A helical minibinder against a DUF5659 domain-containing protein

The surface covered by this binder was mostly one face of a long target helix, where alanines and larger hydrophobic side chains alternated with lysines. Beside it lay a tyrosine from another helix and a positively charged stretch of strand and loop. The target was a DUF5659 domain-containing protein, and the binder an 89-residue design with three helices.

Target sequence: MSRDRLHGDLICTEDGYKTCDLYLAAFFATAGCPIKSTTRDAKKVFFLFENNELIEKLKSDYFLRQAKVDALSYADNIKSLKSLCASIIGSRDSHR

Starting binder: SEAEEELMSLFRQSDAVDDAIIQTFSELVKNGFNDPALIQELRAKVEEDKELVQEAEQVAENASEEFQNLVQIYAEVAEFFQAMADQAQ

Predicted starting complex, target first:
């Protein structure tokens, strides 16, 4: 069951790749694909990335378990994106 | 809600602990992992993060699904930092 969430987290749209998978998003950011935008959908935060040759290669590397990134940069991006999710959910719609 | 305000407080505490984990790891990378005191500090901070997450999980029972999903993200990241600390040994 938990593995199915990982498979369903990357969505190819007209605007690019969208994911709520924090580890995948941090991998893309660490490897040099900046986050284009964020959206709040289905009670989750999604990160949007441009669809280009780099992201296609990185996607393949990630899912074939061949991804390699600097560990410190990756950890920093994971923490930053987690904090961004909390900021998005907590600051505006929590006017309660 | 009070639960969601408490969660945001716990998240801020976890964020601060995570920053400290990353800083300690950065120093270990510079020292070639040749500092047992920093390794112990790294482990202690990861345990602190896990404790914050455990508290958040209990509070989240009274929070919205969005906040429950957010707590799960914090829990997953705490496990990631645990794995990092385990590899530093």
């Amino acid at each position: 069951m938990s593995r199915d969430r990982l498979h369903g987290d990357l969505i190819c749209t007209e605007d690019g790749y969208k994911t709520c998978d924090l580890y995948l998003a941090a991998f893309f950011a660490t490897a040099g694909c900046p986050i284009k935008s964020t959206t709040r959908d289905a009670k989750k935060v999604f990160f949007l990335f441009e669809n280009n040759e780099l992201i296609e290669k990185l996607k393949s590397d990630y899912f074939l378990r061949q991804a390699k990134v600097d560990a410190l940069s990756y950890a920093d991006n994971i923490k930053s994106l987690k904090s961004l999710c909390a900021s998005i959910i907590g600051s505006r719609d929590s006017h309660r | 809600s009070e639960a969601e305000e408490e969660l945001m407080s716990l998240f801020r505490q976890s964020d601060a602990v995570d920053d400290a984990i990353i800083q300690t790891f950065s120093e270990l990378v510079k020292n070639g992992f040749n500092d047992p005191a920093l390794i112990q500090e790294l482990r202690a901070k990861v345990e602190e993060d896990k404790e914050l997450v455990q508290e958040a999980e209990q509070v989240a029972e009274n929070a919205s699904e969005e906040f429950q999903n957010l707590v799960q993200i914090y829990a997953e990241v705490a496990e990631f930092f645990q794995a990092m600390a385990d590899q530093a040994q």

Binder helix 1 offered D15, D18 and D19 to target K79 and K82, while helix 3 laid hydrophobic side chains along the target from I89 to A75. All structures here were computed, and every outcome reflects a prediction about the interface, not an affinity measured in the lab. A script chose the mutations, and each mutant was made from and compared with the best design so far, called the reference.

1. D19Y/F67V/F81Y changed an aspartate salt-bridged to target K79, a phenylalanine resting on target I89, and another that grazed target A75 and K79. The mutant ranked worse. Y19 lost the salt bridge and V67 had no lasting contact, although Y81 hydrogen-bonded to the backbone of target A75. The losses may have outweighed that bond, or the tyrosine may itself have fitted poorly.

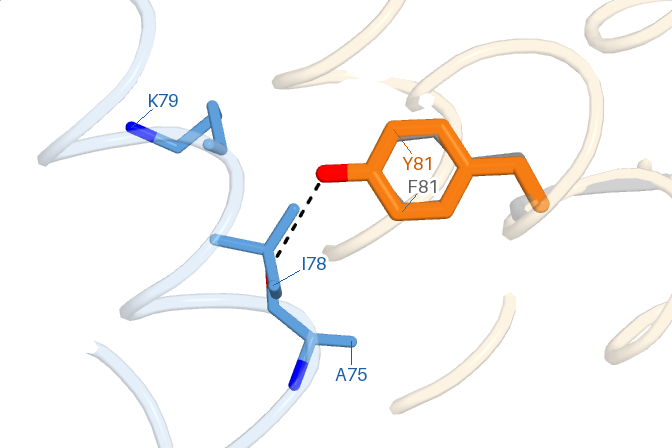
F81Y beside target A75, I78 and K79, with the old side chain in gray, the new one in orange and target residues in blue. Dashes in these pictures mark polar contacts in a single prediction; the description keeps to bonds found in a majority of the models.

2. In D18Y/I22V/F81H, the original D18 had formed a salt bridge with target K82, I22 had leaned on target A75 and K79, and F81 had brushed the same pair. Predicted binding was far weaker. The binder could not be placed reliably on the target, so no contacts were available to show which mutation mattered.

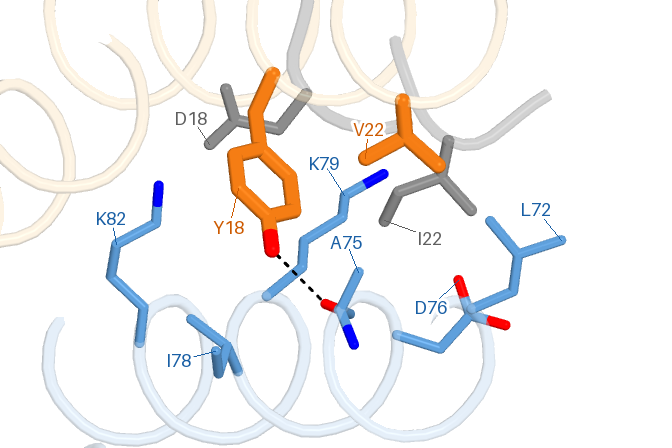
D18Y and I22V with target L72, A75, D76, I78, K79 and K82.

3. S14M lengthened a helix 1 serine that only just reached target K82. Predicted affinity stayed about the same. The methionine found no consistent partner, which suggests that its extra hydrophobic surface went unused.

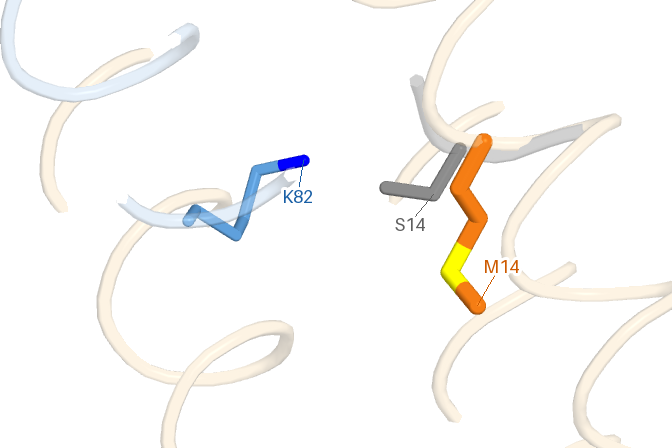
S14M near target K82.

4. V77R put a long, positive side chain in place of a helix 3 valine nestled against target I78 and K82. The modelled interaction got weaker. The binder adopted a different pose, with R77 against target F63 and close to the like charge of target R65. Arginine was probably hard to accommodate in the original site, next to a lysine.

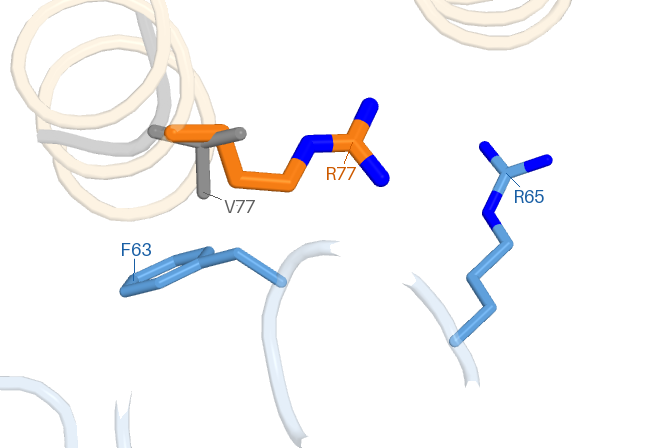
V77R with target F63 and R65, the old binder laid onto the new pose.

5. S1W/E4T/V77D altered two N-terminal residues with no regular target contact, along with the valine on target I78 and K82. Predicted affinity fell sharply. W1 and T4 only skimmed the target. D77 formed a salt bridge with target K82, but binder D15 lost its own bridge to that lysine. Placing a charge against hydrophobic target I78 was a plausible cost, though V77D was not tested alone.

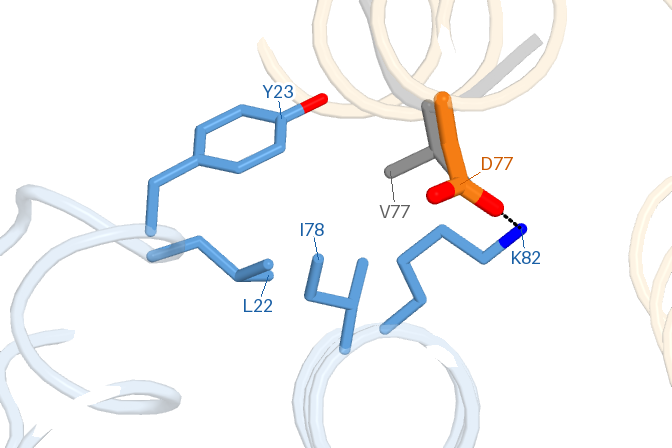
V77D among target L22, Y23, I78 and K82.

6. D18S/E65Y/L70E replaced the acids paired with target K82 and K43, plus a leucine covering target C85, A86 and I89. The ranking hardly moved. S18 hydrogen-bonded to target K82 and Y65 lost steady contact, while E70 bridged to target R40 and touched target V45 and I89. New polar contacts may have offset those given up.

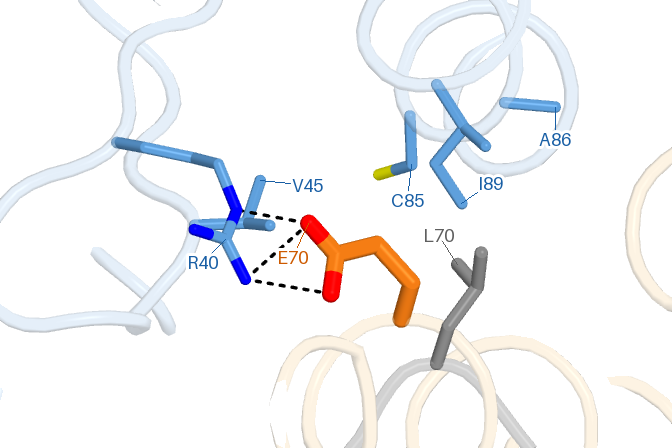
L70E with target R40, V45, C85, A86 and I89.

7. A60G/F67W/E76A involved a helix 2 alanine outside the interface, the phenylalanine on target I89, and a glutamate lying against target Y23. Predicted binding was essentially unchanged. W67 covered target I89 and G90, while binder M8 lost its contact with G90. A76 kept both the packing and the hydrogen bond to target Y23, presumably because a backbone bond needs no particular side chain.

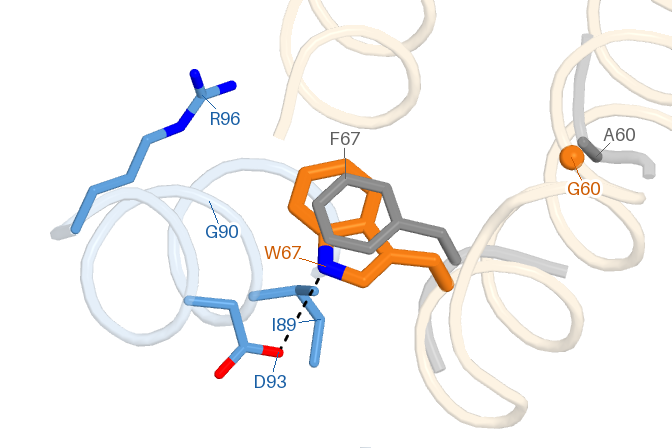
F67W and A60G with target I89, G90, D93 and R96.

8. Q87A trimmed a glutamine near the end of helix 3 that had no stable target partner. This mutant ranked level with the reference. Alanine made no contact either, and binder I22 slipped off target A75 at no evident cost.

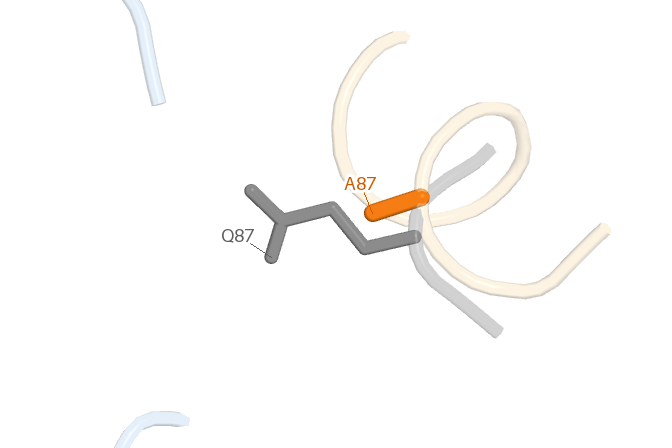
Q87A, with no target residue close enough to draw.

9. I73G removed a helix 3 side chain that lay against target K82. The modelled interaction held steady. Glycine came only marginally into contact with target L22 and K82, so the isoleucine's packing seemed dispensable in this setting.

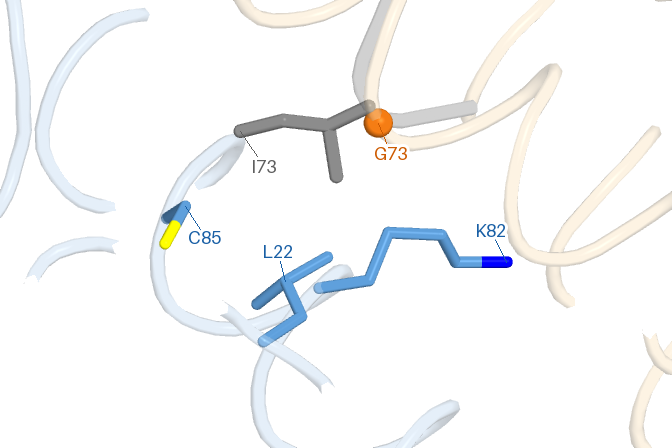
I73G beside target L22, K82 and C85.

10. V77Y set an aromatic ring where valine had met target I78 and K82. Predicted affinity fell. Y77 touched target I78, K79 and K82 and made hydrogen bonds with target Y23 and A75, yet binder D15, Y74 and M84 each lost a packing contact. The bulky ring probably made its contacts at the expense of the surrounding fit.

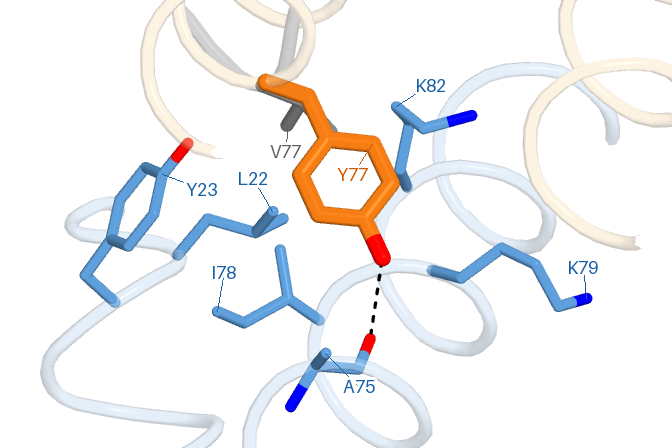
V77Y among target L22, Y23, A75, I78, K79 and K82.

11. S14A/I73G/F81Y changed the serine grazing target K82, the isoleucine resting on that lysine, and the phenylalanine at the edge of target A75 and K79. The combination ranked worse. A14 and G73 made little or no contact, and Y81 again bonded to the backbone of target A75. Since I73G alone had been neutral and both F81Y mutants had lost ground, the tyrosine was a suspect, although S14A or a combined effect remained possible.

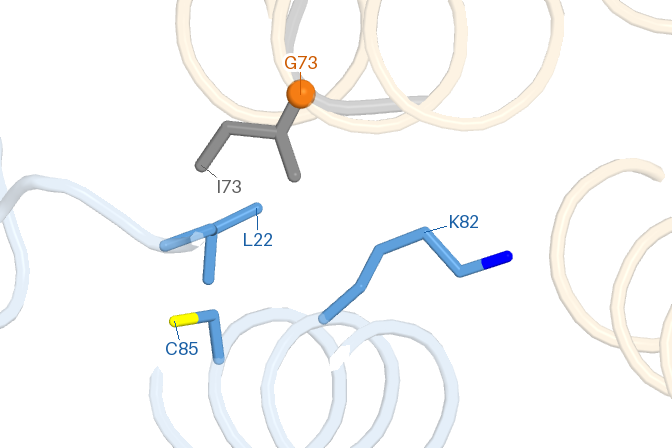
I73G in this combination, with target L22, K82 and C85.

12. E5R reversed the charge of an early helix 1 residue with no lasting target contact. There was no appreciable change in predicted binding. R5 also stayed free, probably too peripheral to matter, and binder E4 approached the like-charged target D93 without apparent penalty.

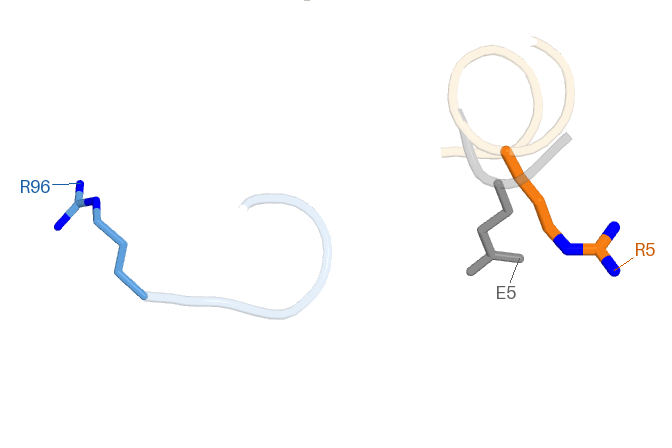
E5R with target R96.

13. V29R swapped a helix 1 valine that had no steady hold on the target for arginine. Predicted affinity rose, and this mutant became the reference. R29 formed a salt bridge with target D70 and lay against target L72, which binder S26 stopped touching. Arginine likely suited the spot because its long stem could cover the leucine while its charged tip reached the aspartate in the adjoining loop.

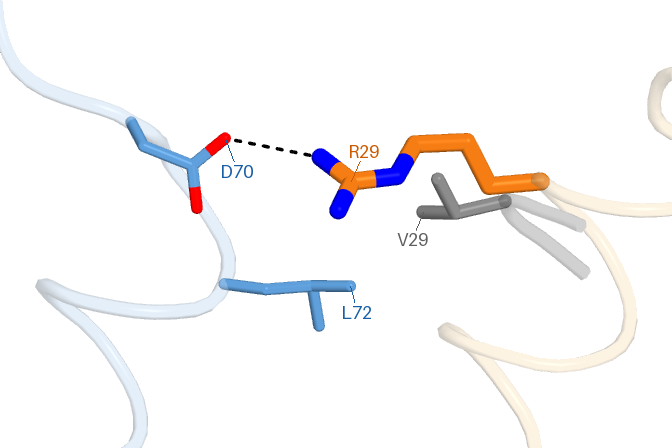
V29R with target D70 and L72.

14. D18A/N69S/Y74R, made with V29R in place, changed the aspartate bridged to target K82, an asparagine bonded to the backbone of target K43, and a tyrosine on target K82 and A86. The modelled interaction got much weaker. No dependable pose emerged, leaving the cause uncertain. Removing an acid and adding an arginine beside the same lysine may have made the local charge unfavorable.

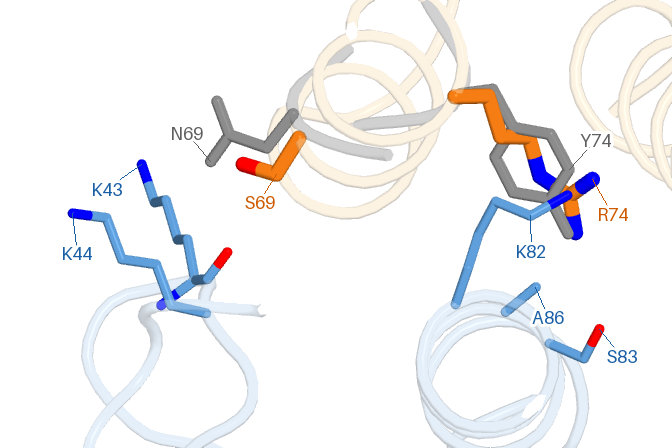
Y74R and N69S laid onto the earlier design's pose, with target K43, K44, K82, S83 and A86.

15. N62G/E76K/V77A replaced a helix 2 asparagine outside the interface, the glutamate with a backbone hydrogen bond to target Y23, and the valine on target I78 and K82. The mutant ranked better, and all three mutations joined V29R in the reference. K76 kept the bond and also lay against target Y23, while A77 touched only target K82. Binder S14 gained a hydrogen bond to that lysine, and binder S26 and N69 met target L72 and K44, respectively. A smaller residue at 77 may have let the helices settle, consistent with the setbacks from larger or charged ones, but no mutant isolated its effect.

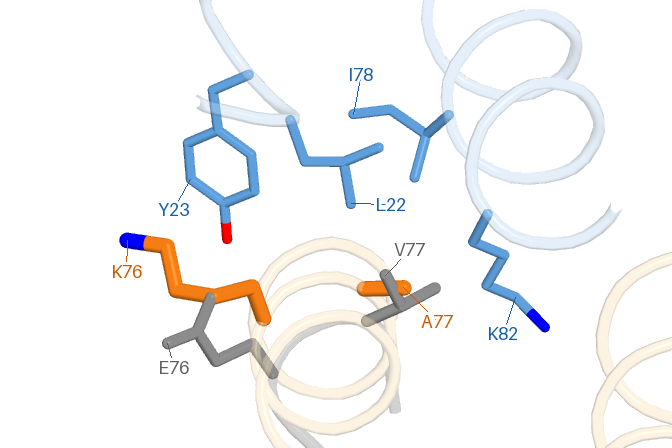
V77A and E76K with target L22, Y23, I78 and K82.

16. F25M/K30R/E47Q exchanged the phenylalanine on target L72 and two residues lacking regular target partners. Predicted affinity remained similar. M25 still covered the leucine, although binder S26 lost touch with it, and R30 and Q47 stayed unengaged. A hydrophobic side chain apparently sufficed at 25, with or without a ring.

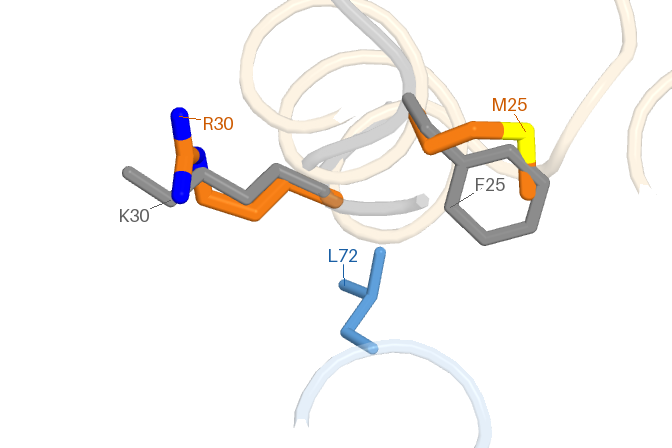
F25M and K30R with target L72.

17. E61Q neutralized a helix 2 glutamate that sat clear of the target. The mutant ranked about the same. Glutamine made no contact and the interface showed no change, as might be expected on the helix that lay outside it.

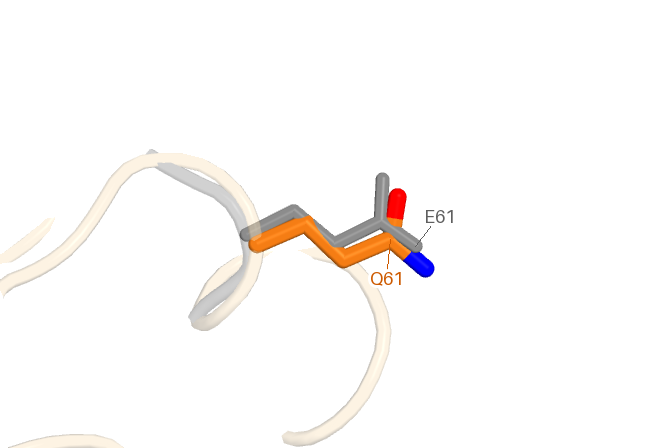
E61Q, with no target residue near enough to show.

18. D19N/E65N/L70G changed the aspartate paired with target K79, a glutamate resting on target K43, and the leucine across target C85, A86 and I89. The modelled interaction was about as strong as before. N19 hydrogen-bonded to target K79, N65 stayed on target K43, and G70 scarcely reached target I89. Binder F11 met target A86, as it had in the L70E mutant, perhaps making up for the missing leucine.

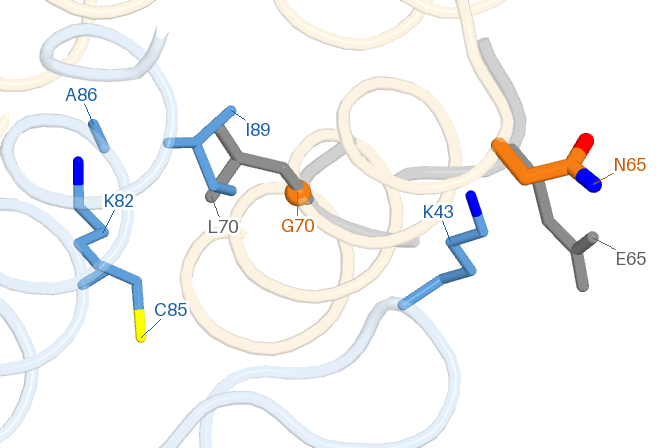
L70G and E65N with target K43, K82, C85, A86 and I89.

19. M84L substituted a branched side chain for the helix 3 methionine on target A75. Predicted binding showed little difference. L84 only brushed target A71 and A75, suggesting that the methionine's contact had contributed little.

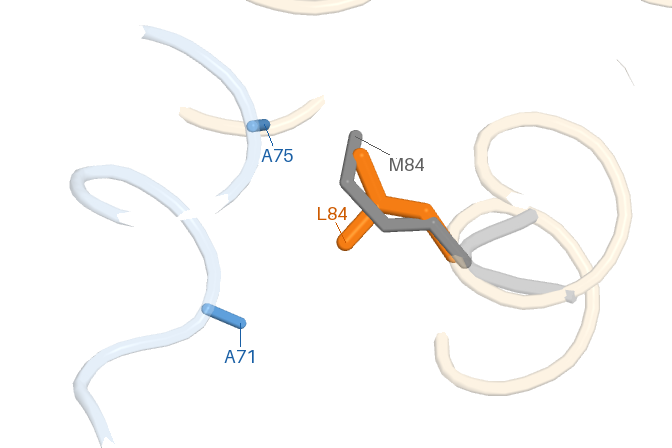
M84L near target A71 and A75.

The best design overall was mutant 15, which carried V29R/N62G/E76K/V77A. It ranked far better than the starting binder, and its interface was predicted with confidence.

Final binder: SEAEEELMSLFRQSDAVDDAIIQTFSELRKNGFNDPALIQELRAKVEEDKELVQEAEQVAEGASEEFQNLVQIYAKAAEFFQAMADQAQ

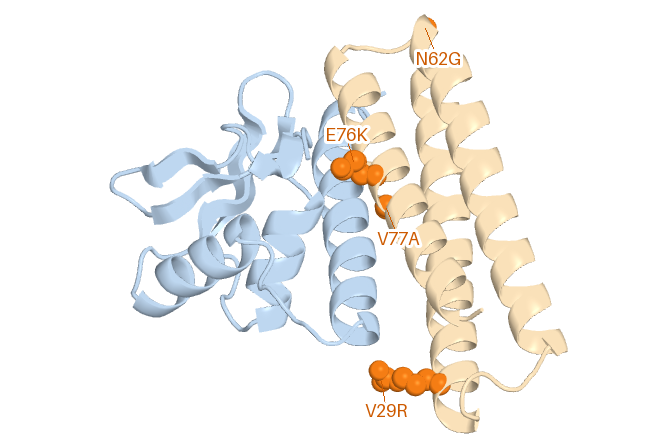
The final complex, with the target in pale blue, the binder in pale orange and the side chains that differ from the start as orange spheres.

The predictions favored a binder that met the target's lysines with acidic or polar groups and its hydrophobic patches with nonpolar ones. On binder helix 1, S14, D15, D18 and D19 engaged target K79 and K82, while I22 and F25 covered target A75 and L72. Arginine at 29, reaching target D70, was the only mutation to raise predicted affinity alone. On binder helix 3, E66 paired with target R40, F67 and Y74 lay along the target helix, and F80 spanned target Y23, Y74, A75 and I78. Binder D15, E66 and F80 were never mutated, so their importance was inferred from contacts only.

The models also favored a small, uncharged residue at binder position 77, valine or alanine, over arginine, aspartate or tyrosine. Other changes to avoid, on evidence from combinations only, were tyrosine or histidine at 81, arginine at 74, and alanine or tyrosine at 18, where serine had kept a hydrogen bond and been tolerated. Binder positions 65, 70, 73 and 76 were more forgiving, and single mutations that remained out of contact with the target left predicted binding about where it was.